The site considered here, on inosine-5'-monophosphate dehydrogenase from Planctomycetota, posed a problem of mixed chemistry. Its largely helical surface placed greasy leucine, valine and methionine side chains beside positively charged arginines, so a binder had to bury the former without leaving the latter short of water or polar partners. All structures and binding effects described here were predicted by computation, and none was measured in the laboratory.

Target sequence: MTKTIGTASLPAMDPSSMPGMTAREMMVRNLITLDPKMDALEALDVLLRNRISGAPVVNEDGVFMGVFSEKSCMKFVVSLAYDGMPSTDVQSLVDADPPTISEETDLLSIAQAFLTQSCRRLPVVDQDGRLRGQISRRDVMRAVRSHLNAPQKTATASGLFFSAILSSSERRV

Starting binder: DGEELLEEMKESFQEFKKKFQKLIKEIKKDPGMSPKTKYNIMLRIAFVLLEAQEALDEMEEIINQ

A model of the two together, with the target as the first chain:
């Protein structure tokens, strides 16, 4: 297992008081993944075609190998153009030690992980290092908002009033 | 220039995050708050910081276009 961000370095809050809000319940399971032996230029085509900036790399056994990104490809393309190097595989260019979380990581711990890491997405891996899913920063923000309080269903007028107050305050600045 | 302004905003945000991280540590130590109240307050703080981080990332994308 690569680096897993758990509760040991974050607040040791009792997860039983916040039931059902862990990475397992929030993560996206149907992911575009890349094979470590795939040609790097082919992998770049996959990223561009699907309009994503990076994808997890997973071997035949489902083991998470790292993240392949557009940044990795740009460095490779520059080397190819200037040094005449032959193409290489995804494994050679992967970020092999990205931060990860487990399925049991709770909502607060996930949110804090995004605040301490410079990443927009966190792979979720199991005890065997197998990729189980991925969580984006926006997925966490959505879940936190739902947990803290969705706008009241009967408070449409209140919502408009609150928005007007916020707009007025912004103009004071 | 826009890159210089963005770097100043990033530095200010990092200092802001440090102040909130200190506040989180004080909340954890407060014996007068219930664990549920502590969790909800820390979660609200984290949400505000995540929104600010998203805004900075979007500004960076715009400036670096």
């Amino acid at each position: 297992m690569t680096k897993t961000i758990g509760t040991a370095s974050l607040p040791a809050m009792d997860p039983s008081s916040m039931p059902g809000m862990t990475a397992r319940e929030m993560m996206v399971r149907n992911l575009i993944t890349l094979d470590p032996k795939m040609d790097a230029l082919e992998a770049l085509d996959v990223l561009l075609r699907n309009r994503i900036s990076g994808a997890p790399v997973v071997n035949e056994d489902g083991v998470f190998m790292g993240v392949f990104s557009e940044k990795s490809c740009m460095k490779f393309v520059v080397s190819l153009a200037y040094d005449g190097m032959p193409s290489t595989d995804v494994q050679s260019l992967v970020d092999a030690d990205p931060p990860t979380i487990s399925e049991e990581t709770d909502l607060l711990s996930i949110a804090q992980a995004f605040l301490t890491q410079s990443c927009r997405r966190l792979p979720v891996v199991d005890q065997d290092g197998r990729l189980r899913g991925q969580i984006s920063r926006r997925d966490v923000m959505r879940a936190v908002r739902s947990h803290l309080n969705a706008p009241q269903k009967t408070a449409t007028a209140s919502g408009l009033f609150f928005s007007a107050i916020l707009s007025s305050s912004e103009r004071r600045v | 220039d826009g890159e210089e302004l963005l770097e100043e905003m990033k530095e200010s945000f990092q200092e802001f995050k440090k102040k909130f991280q200190k506040l989180i540590k004080e909340i954890k130590k407060d014996p007068g708050m219930s664990p549920k109240t502590k969790y909800n307050i820390m979660l609200r703080i984290a949400f505000v910081l995540l929104e600010a981080q998203e805004a900075l990332d979007e500004m960076e994308e715009i400036i670096n276009q």

The binder, a 65-residue miniprotein, met the target mainly through the second of its two helices. Each candidate was built on, and compared with, the parent sequence, meaning the best design found up to that point.

## Candidate 1: A46Q/L50I

With A46Q/L50I on the binder, predicted affinity fell sharply relative to the parent sequence. In helix 2, Ala46 had grazed target Ala111 and Leu115, while Leu50 had rested against both, as well as Arg137 and Met141. The candidate could not be placed reliably. A larger polar glutamine or a β-branched isoleucine might each fit this patch badly, but their effects were not separated.

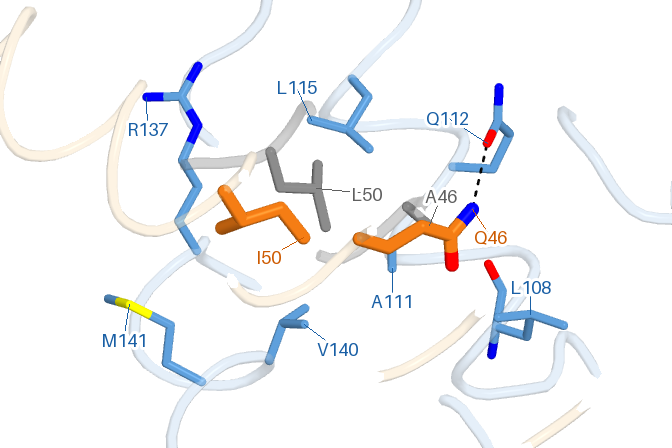
A46Q/L50I near target Ala111, Leu115, Arg137 and Met141, with old side chains in gray, new ones in orange and target residues in blue. Dashes in these pictures mark polar contacts in a single prediction; the text follows the consensus of the predictions, so the two can differ.

## Candidate 2: K22R

K22R was predicted to leave the binder about as able to bind. Neither lysine nor arginine at this helix 1 position engaged the target consistently, and the charge was conserved. Binder Asp57 lost its packing against target Arg120 at no evident cost.

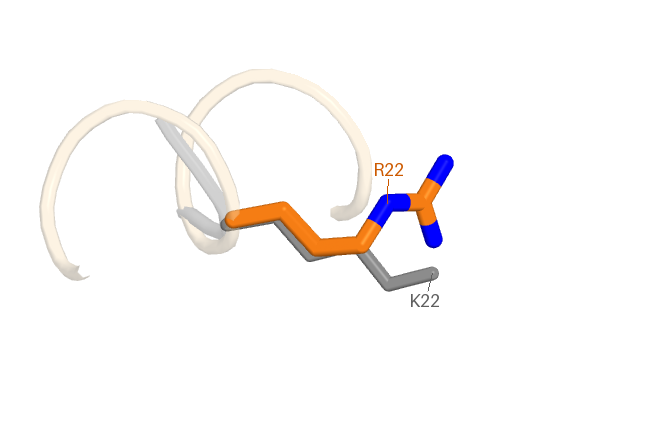
K22R, with the old binder laid onto the new pose and no target residue close enough to draw.

## Candidate 3: P35Q

Once P35Q was in the sequence, computed affinity was essentially unchanged. Binder Pro35, in helix 2, had only brushed target Met13, and glutamine found no lasting partner. Although the pose shifted, that marginal contact appeared dispensable.

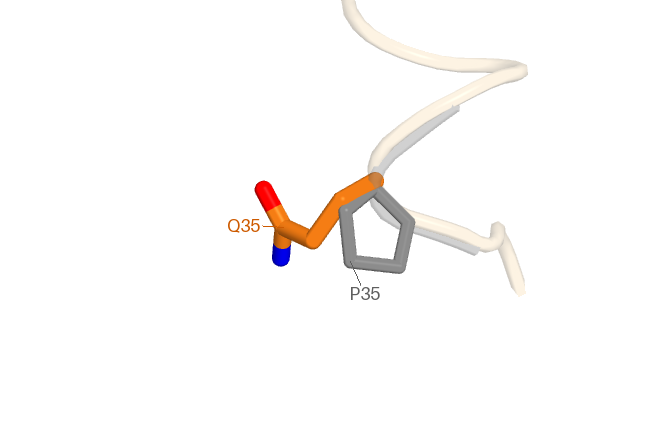
P35Q, with the old binder overlaid on the new pose and no target residue within drawing range.

## Candidate 4: E54K/E61K

E54K/E61K amounted to a downgrade in predicted binding. Binder Glu54 had formed salt bridges with target Arg137 and Arg138, and Glu61 with Arg120. With both charges reversed, no dependable pose emerged, plausibly because the lysines faced a cluster of like charge.

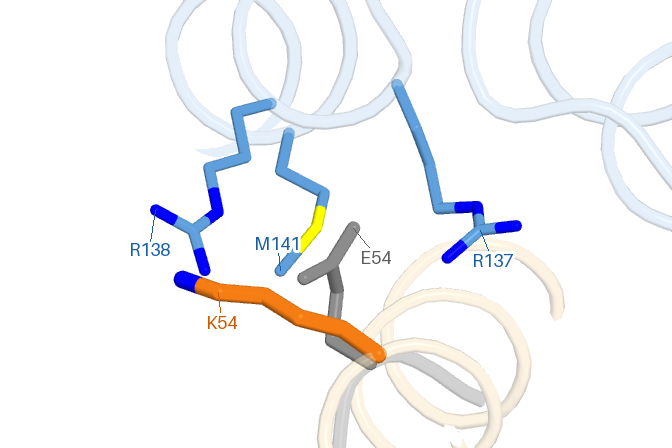
E54K beside target Arg137, Arg138 and Met141, with the variant laid onto the earlier pose.

## Candidate 5: L50H

The modelled result of L50H was much poorer binding. Binder Leu50 had lain among target Ala111, Leu115, Arg137 and Met141, and with histidine there the binder's placement became uncertain. This single edit suggested that the largely nonpolar pocket was ill suited to a flat, polar ring.

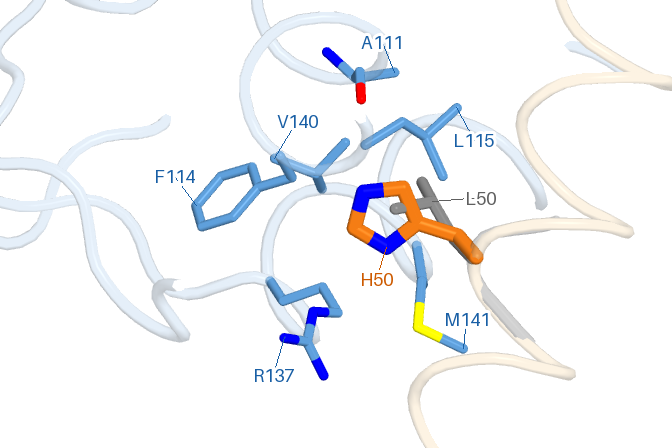
L50H among target Ala111, Leu115, Arg137 and Met141, with the variant laid onto the earlier pose.

## Candidate 6: Q21F/K28F

With Q21F/K28F in helix 1, predicted affinity decreased. Binder Gln21 had lacked a regular partner, and Lys28 had just reached target Leu10. Phe21 now lay against target Leu10, Leu115 and Thr116, Phe28 met Pro11 and Met13, and binder Ile24 also reached Leu10. These added contacts did not explain the decline, but they showed that more contact need not mean a better design.

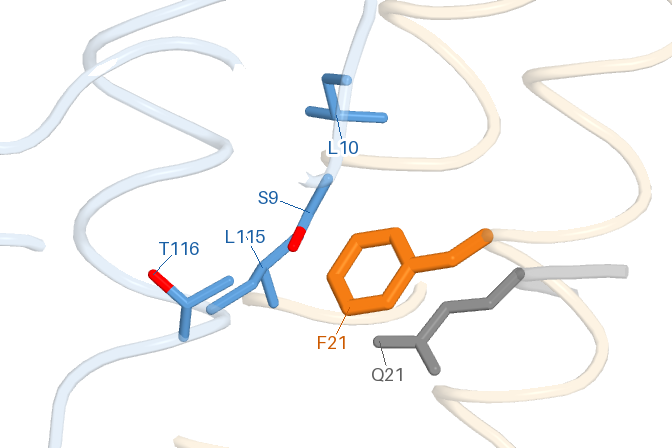
Q21F beside target Ser9, Leu10, Leu115 and Thr116.

## Candidate 7: L49M/E54K

L49M/E54K was expected to leave the binder less able to bind. Met49 retained leucine's contact with target Leu115, whereas Lys54 kept Met141 but lost the salt bridges to Arg137 and Arg138. In the shifted pose, binder Asp57 and Glu58 also lost their bridges to Arg120 and Arg138, respectively, although Tyr39 gained a hydrogen bond to target Asp106. Charge reversal was the likelier cause, as in candidate 4, but E54K was never tested alone.

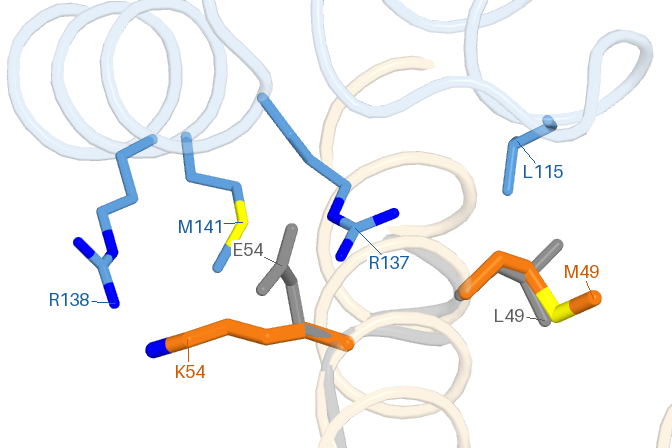
L49M/E54K near target Leu115, Arg137, Arg138 and Met141, with the old binder laid onto the new pose.

## Candidate 8: Q21G

After Q21G, modelled affinity stayed about the same. Neither residue held a contact with the target, and glycine's tendency to weaken helices brought no visible penalty. Binder Asp57 again lost its packing against target Arg120.

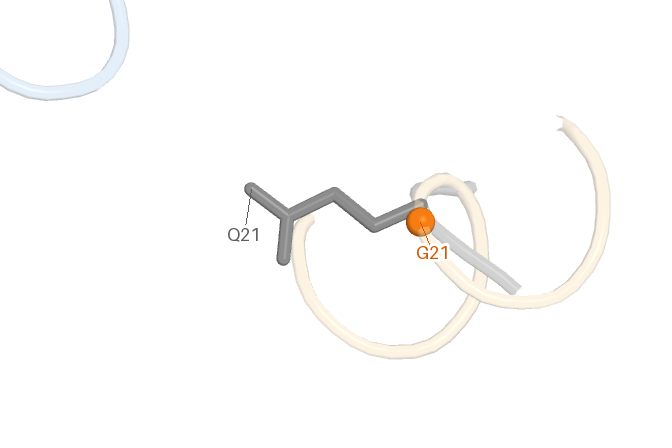
Q21G, with the old binder overlaid on the new pose and no target residue near enough to show.

## Candidate 9: L43F

L43F counted as a downgrade in computed binding. Binder Leu43, in helix 2, had nestled among target Leu107, Leu108, Val144 and His147, and the phenylalanine candidate yielded no trustworthy pose. Since both side chains are hydrophobic, the ring was probably too bulky or rigid for the space.

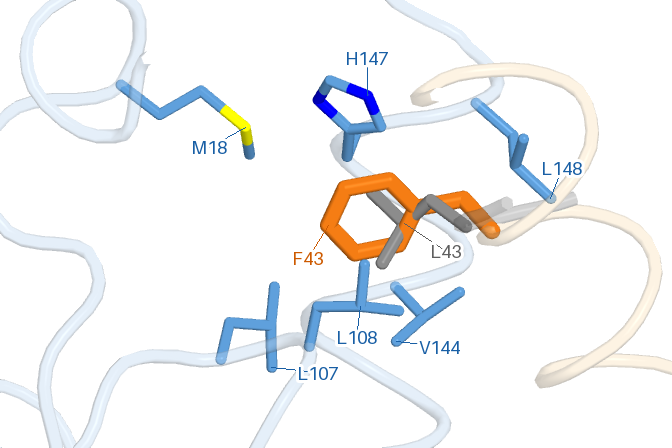
L43F among target Leu107, Leu108, Val144 and His147.

## Candidate 10: D57L

For D57L, the prediction was poorer binding. Binder Asp57 had bridged target Arg120 and Arg137, whereas leucine merely leaned on Arg137. As the pose moved, binder Glu54 exchanged its salt bridge to Arg138 for one to Arg120, Gln53 hydrogen-bonded to Arg137, and Leu50 traded packing against Arg137 for a backbone hydrogen bond. This rearrangement apparently did not compensate for the missing carboxylate.

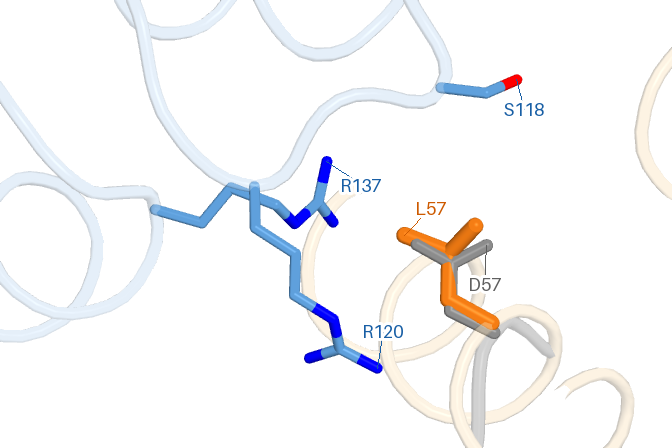
D57L beside target Ser118, Arg120 and Arg137, with the old binder laid onto the new pose.

## Candidate 11: F20Y

With F20Y on the binder, predicted affinity increased. Phe20, in helix 1, had made no persistent contact, but Tyr20 hydrogen-bonded to target Gln112 and lay against Leu115. The pose shifted, and binder Tyr39 gained a hydrogen bond to target Asp106. The added hydroxyl seemed to suit a place where polar and nonpolar surface adjoined. This candidate became the parent sequence.

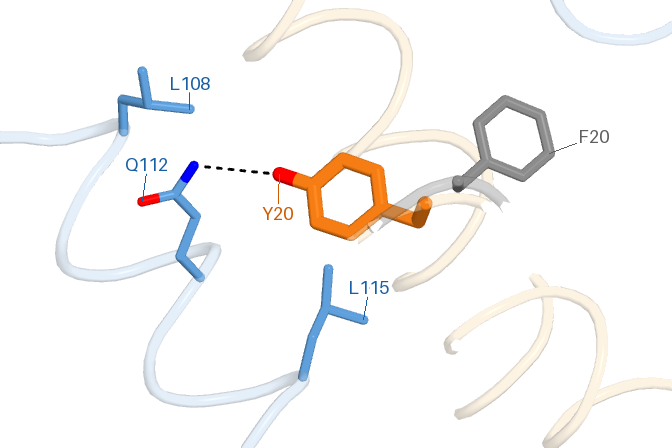
F20Y near target Leu108, Gln112 and Leu115, with the old binder laid onto the new pose.

## Candidate 12: I41M/F47Y

I41M/F47Y was predicted to leave the binder better able to bind. In helix 2, Met41 reached target Phe161, where isoleucine had had no stable partner. Tyr47 preserved phenylalanine's contacts with target Met141, Val144 and Arg145 and added a hydrogen bond to Arg145. The pose shifted, bringing binder Glu54 closer against Arg137. Either edit could have supplied the gain, and both were carried forward.

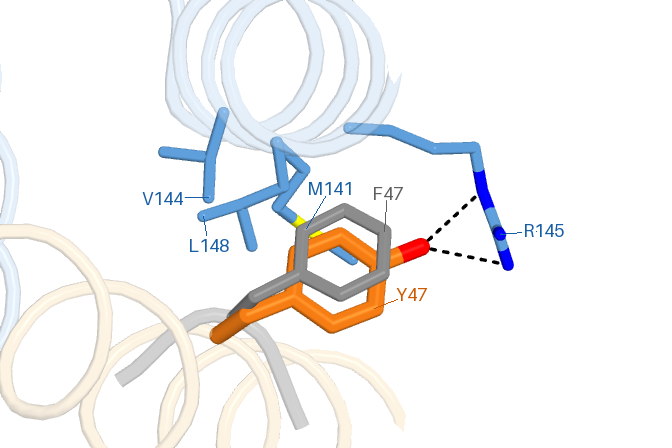
F47Y beside target Met141, Val144, Arg145 and Leu148.

## Candidate 13: N40D

Once N40D was introduced, expected affinity was little changed. Despite a shift in pose, binder Asp40 hydrogen-bonded to target His147 and touched Leu148, just as asparagine had. The two similarly shaped side chains appeared interchangeable, and Asn40 was retained.

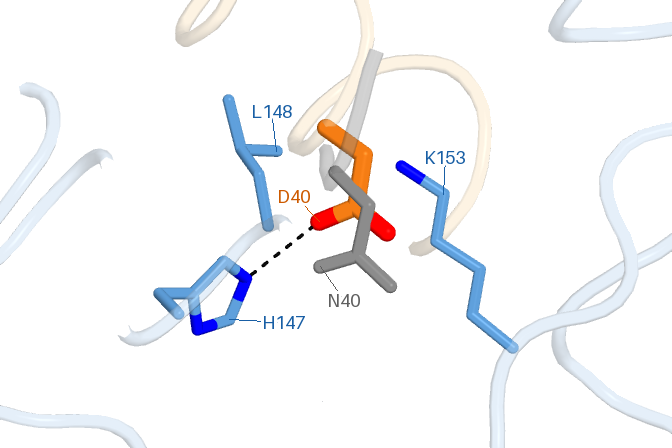
N40D near target His147, Leu148 and Lys153.

## Candidate 14: P35E/M59Q

P35E/M59Q was roughly neutral for predicted binding. Neither helix 2 position had engaged the target in the parent sequence; Glu35 now skimmed target Met13, while Gln59 remained free. Binder Val48 met target Phe162 in the shifted pose, without evident benefit.

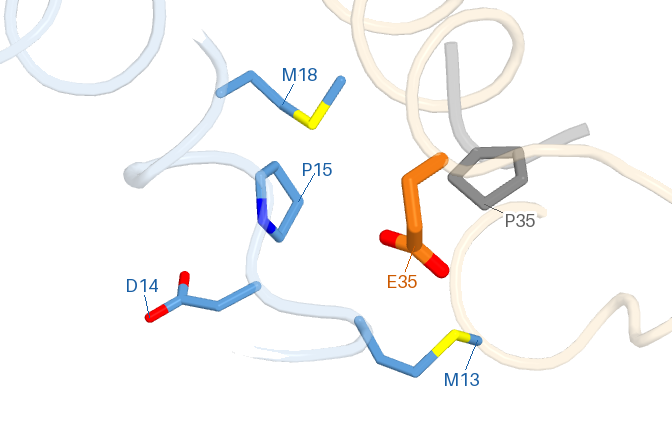
P35E near target Met13, Asp14, Pro15 and Met18.

## Candidate 15: K18A

The computed result of K18A was that binding was essentially unaffected. This helix 1 position had no sustained target contact with either residue, which probably explained why its long, charged side chain could be removed.

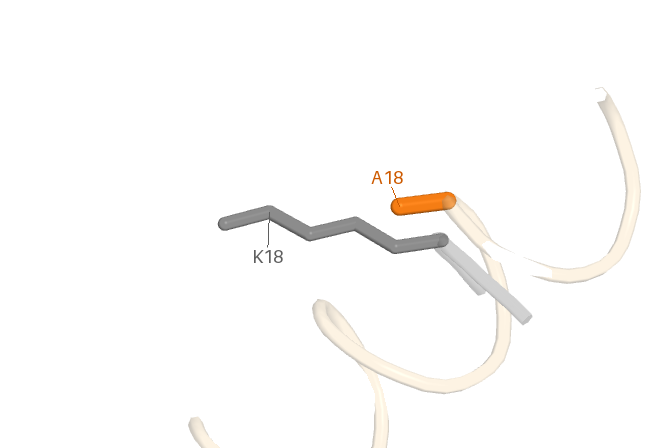
K18A, with no target residue close enough to draw.

## Candidate 16: I27E/D57S

With I27E/D57S, predicted affinity dropped steeply. Binder Ile27, in helix 1, had rested on target Phe161, while Asp57 had made salt bridges to Arg120 and Arg137 and a backbone hydrogen bond to Arg120. Neither replacement held any of these contacts, although binder Gln53 gained a hydrogen bond to Arg137 as the pose moved. The result agreed with candidate 10 in favoring an acid at position 57, but placing a charge at hydrophobic position 27 may also have contributed.

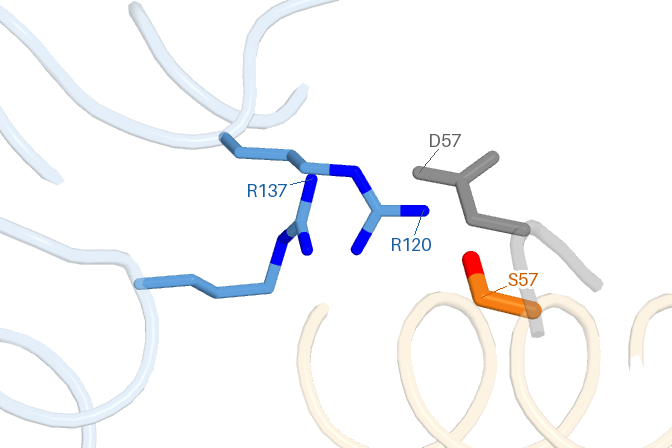
D57S beside target Arg120 and Arg137.

## Candidate 17: I45H

I45H was expected to leave the binder better able to bind. Binder Ile45, in helix 2, had made glancing contact with target Ile165, whereas histidine had no consistent partner. The pose shifted, but the contacts offered no explanation for the gain. This candidate became the parent sequence.

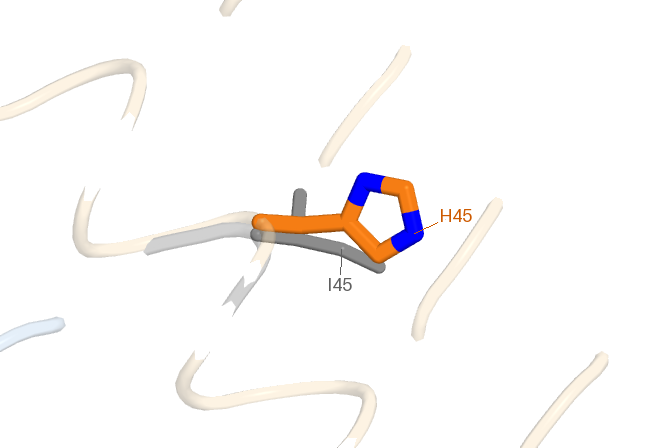
I45H, with the old binder laid onto the new pose and no target residue within drawing range.

## Candidate 18: L43V/R44M

Once L43V/R44M was in place, modelled affinity was lower. Binder Val43 kept target Leu108 and Val144 but no longer reached Leu107 or His147, while Met44 touched Leu148 as arginine had. Valine probably underfilled the pocket that phenylalanine had seemed to crowd, although a cost from R44M could not be excluded.

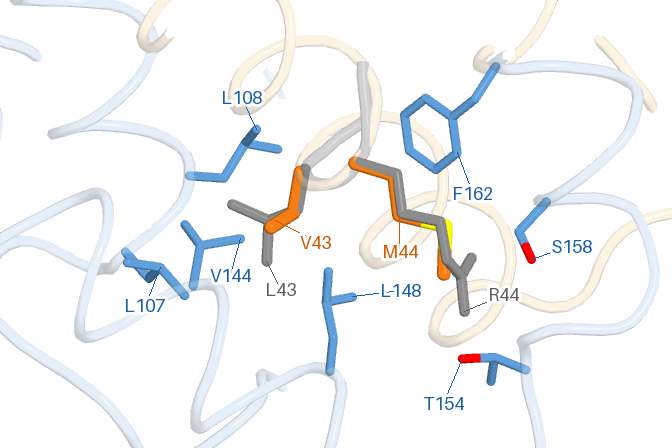
L43V/R44M near target Leu107, Leu108, Val144 and Leu148, with the old binder laid onto the new pose.

## Candidate 19: M9W/Y39N

M9W/Y39N represented a downgrade in predicted binding. Binder Met9 had contacted target Phe162 and Ile165, and tryptophan held neither. Tyr39 had lain against target Met18, Asp106 and Leu108, hydrogen-bonding to Asp106 and the Leu108 backbone; the shorter asparagine only brushed these residues. Binder Phe16 reached target Ile165 in the shifted pose, but either loss could have outweighed that gain.

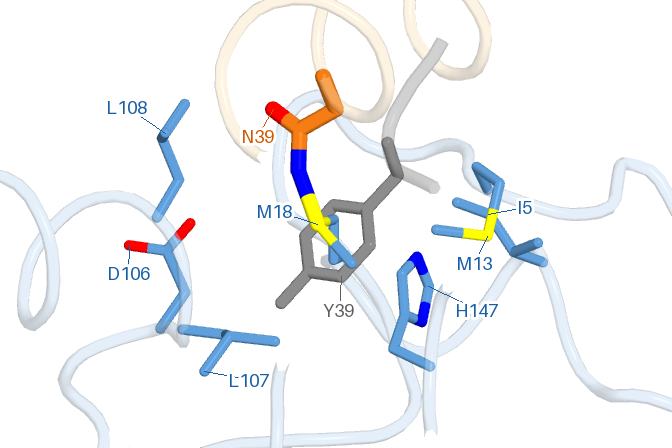
Y39N near target Met18, Asp106, Leu107 and Leu108.

## The design and its site

The best design was candidate 17, which carried F20Y/I41M/I45H/F47Y. It was predicted to bind far better than the starting binder, with a confidently modelled interface.

Final binder: DGEELLEEMKESFQEFKKKYQKLIKEIKKDPGMSPKTKYNMMLRHAYVLLEAQEALDEMEEIINQ

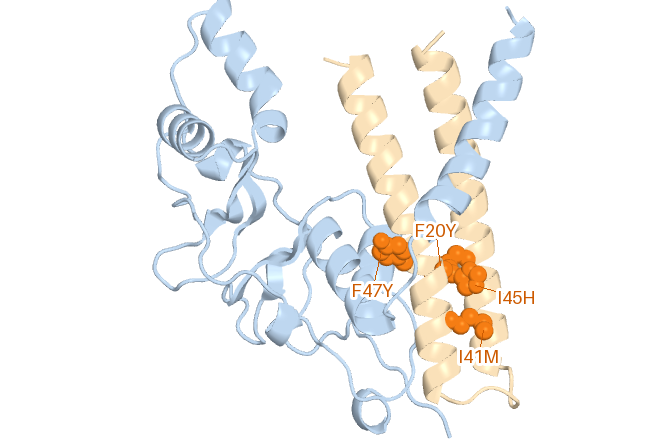
The final complex, with the target in pale blue, the binder in pale orange and side chains that differ from the start as orange spheres.

The predictions favored a closely fitted hydrophobic face on binder helix 2, with leucine at position 43 against target Leu107, Leu108 and Val144, and at position 50 against Ala111, Leu115 and Met141. Beyond it, they favored acids at binder positions 54, 57 and 61 facing target Arg120, Arg137 and Arg138, with the most direct evidence for Asp57.

Around this core, the models favored binder tyrosines that could both pack and hydrogen-bond: Tyr20 at target Gln112 and Leu115 and, less certainly, Tyr39 at Asp106 and Leu108. Binder position 40 accepted asparagine or aspartate opposite target His147. Met41, His45 and Tyr47 accompanied gains, but His45 had no clear role, and neither the Met41 contact nor the Tyr47 hydrogen bond persisted in the final model. Binder positions 18, 22, 35 and 59 tolerated the edits tried.

The predictions argued against resizing Leu43, putting a polar ring in place of Leu50, adding paired aromatics at binder positions 21 and 28, and removing or reversing the negative charges that faced the target's arginines.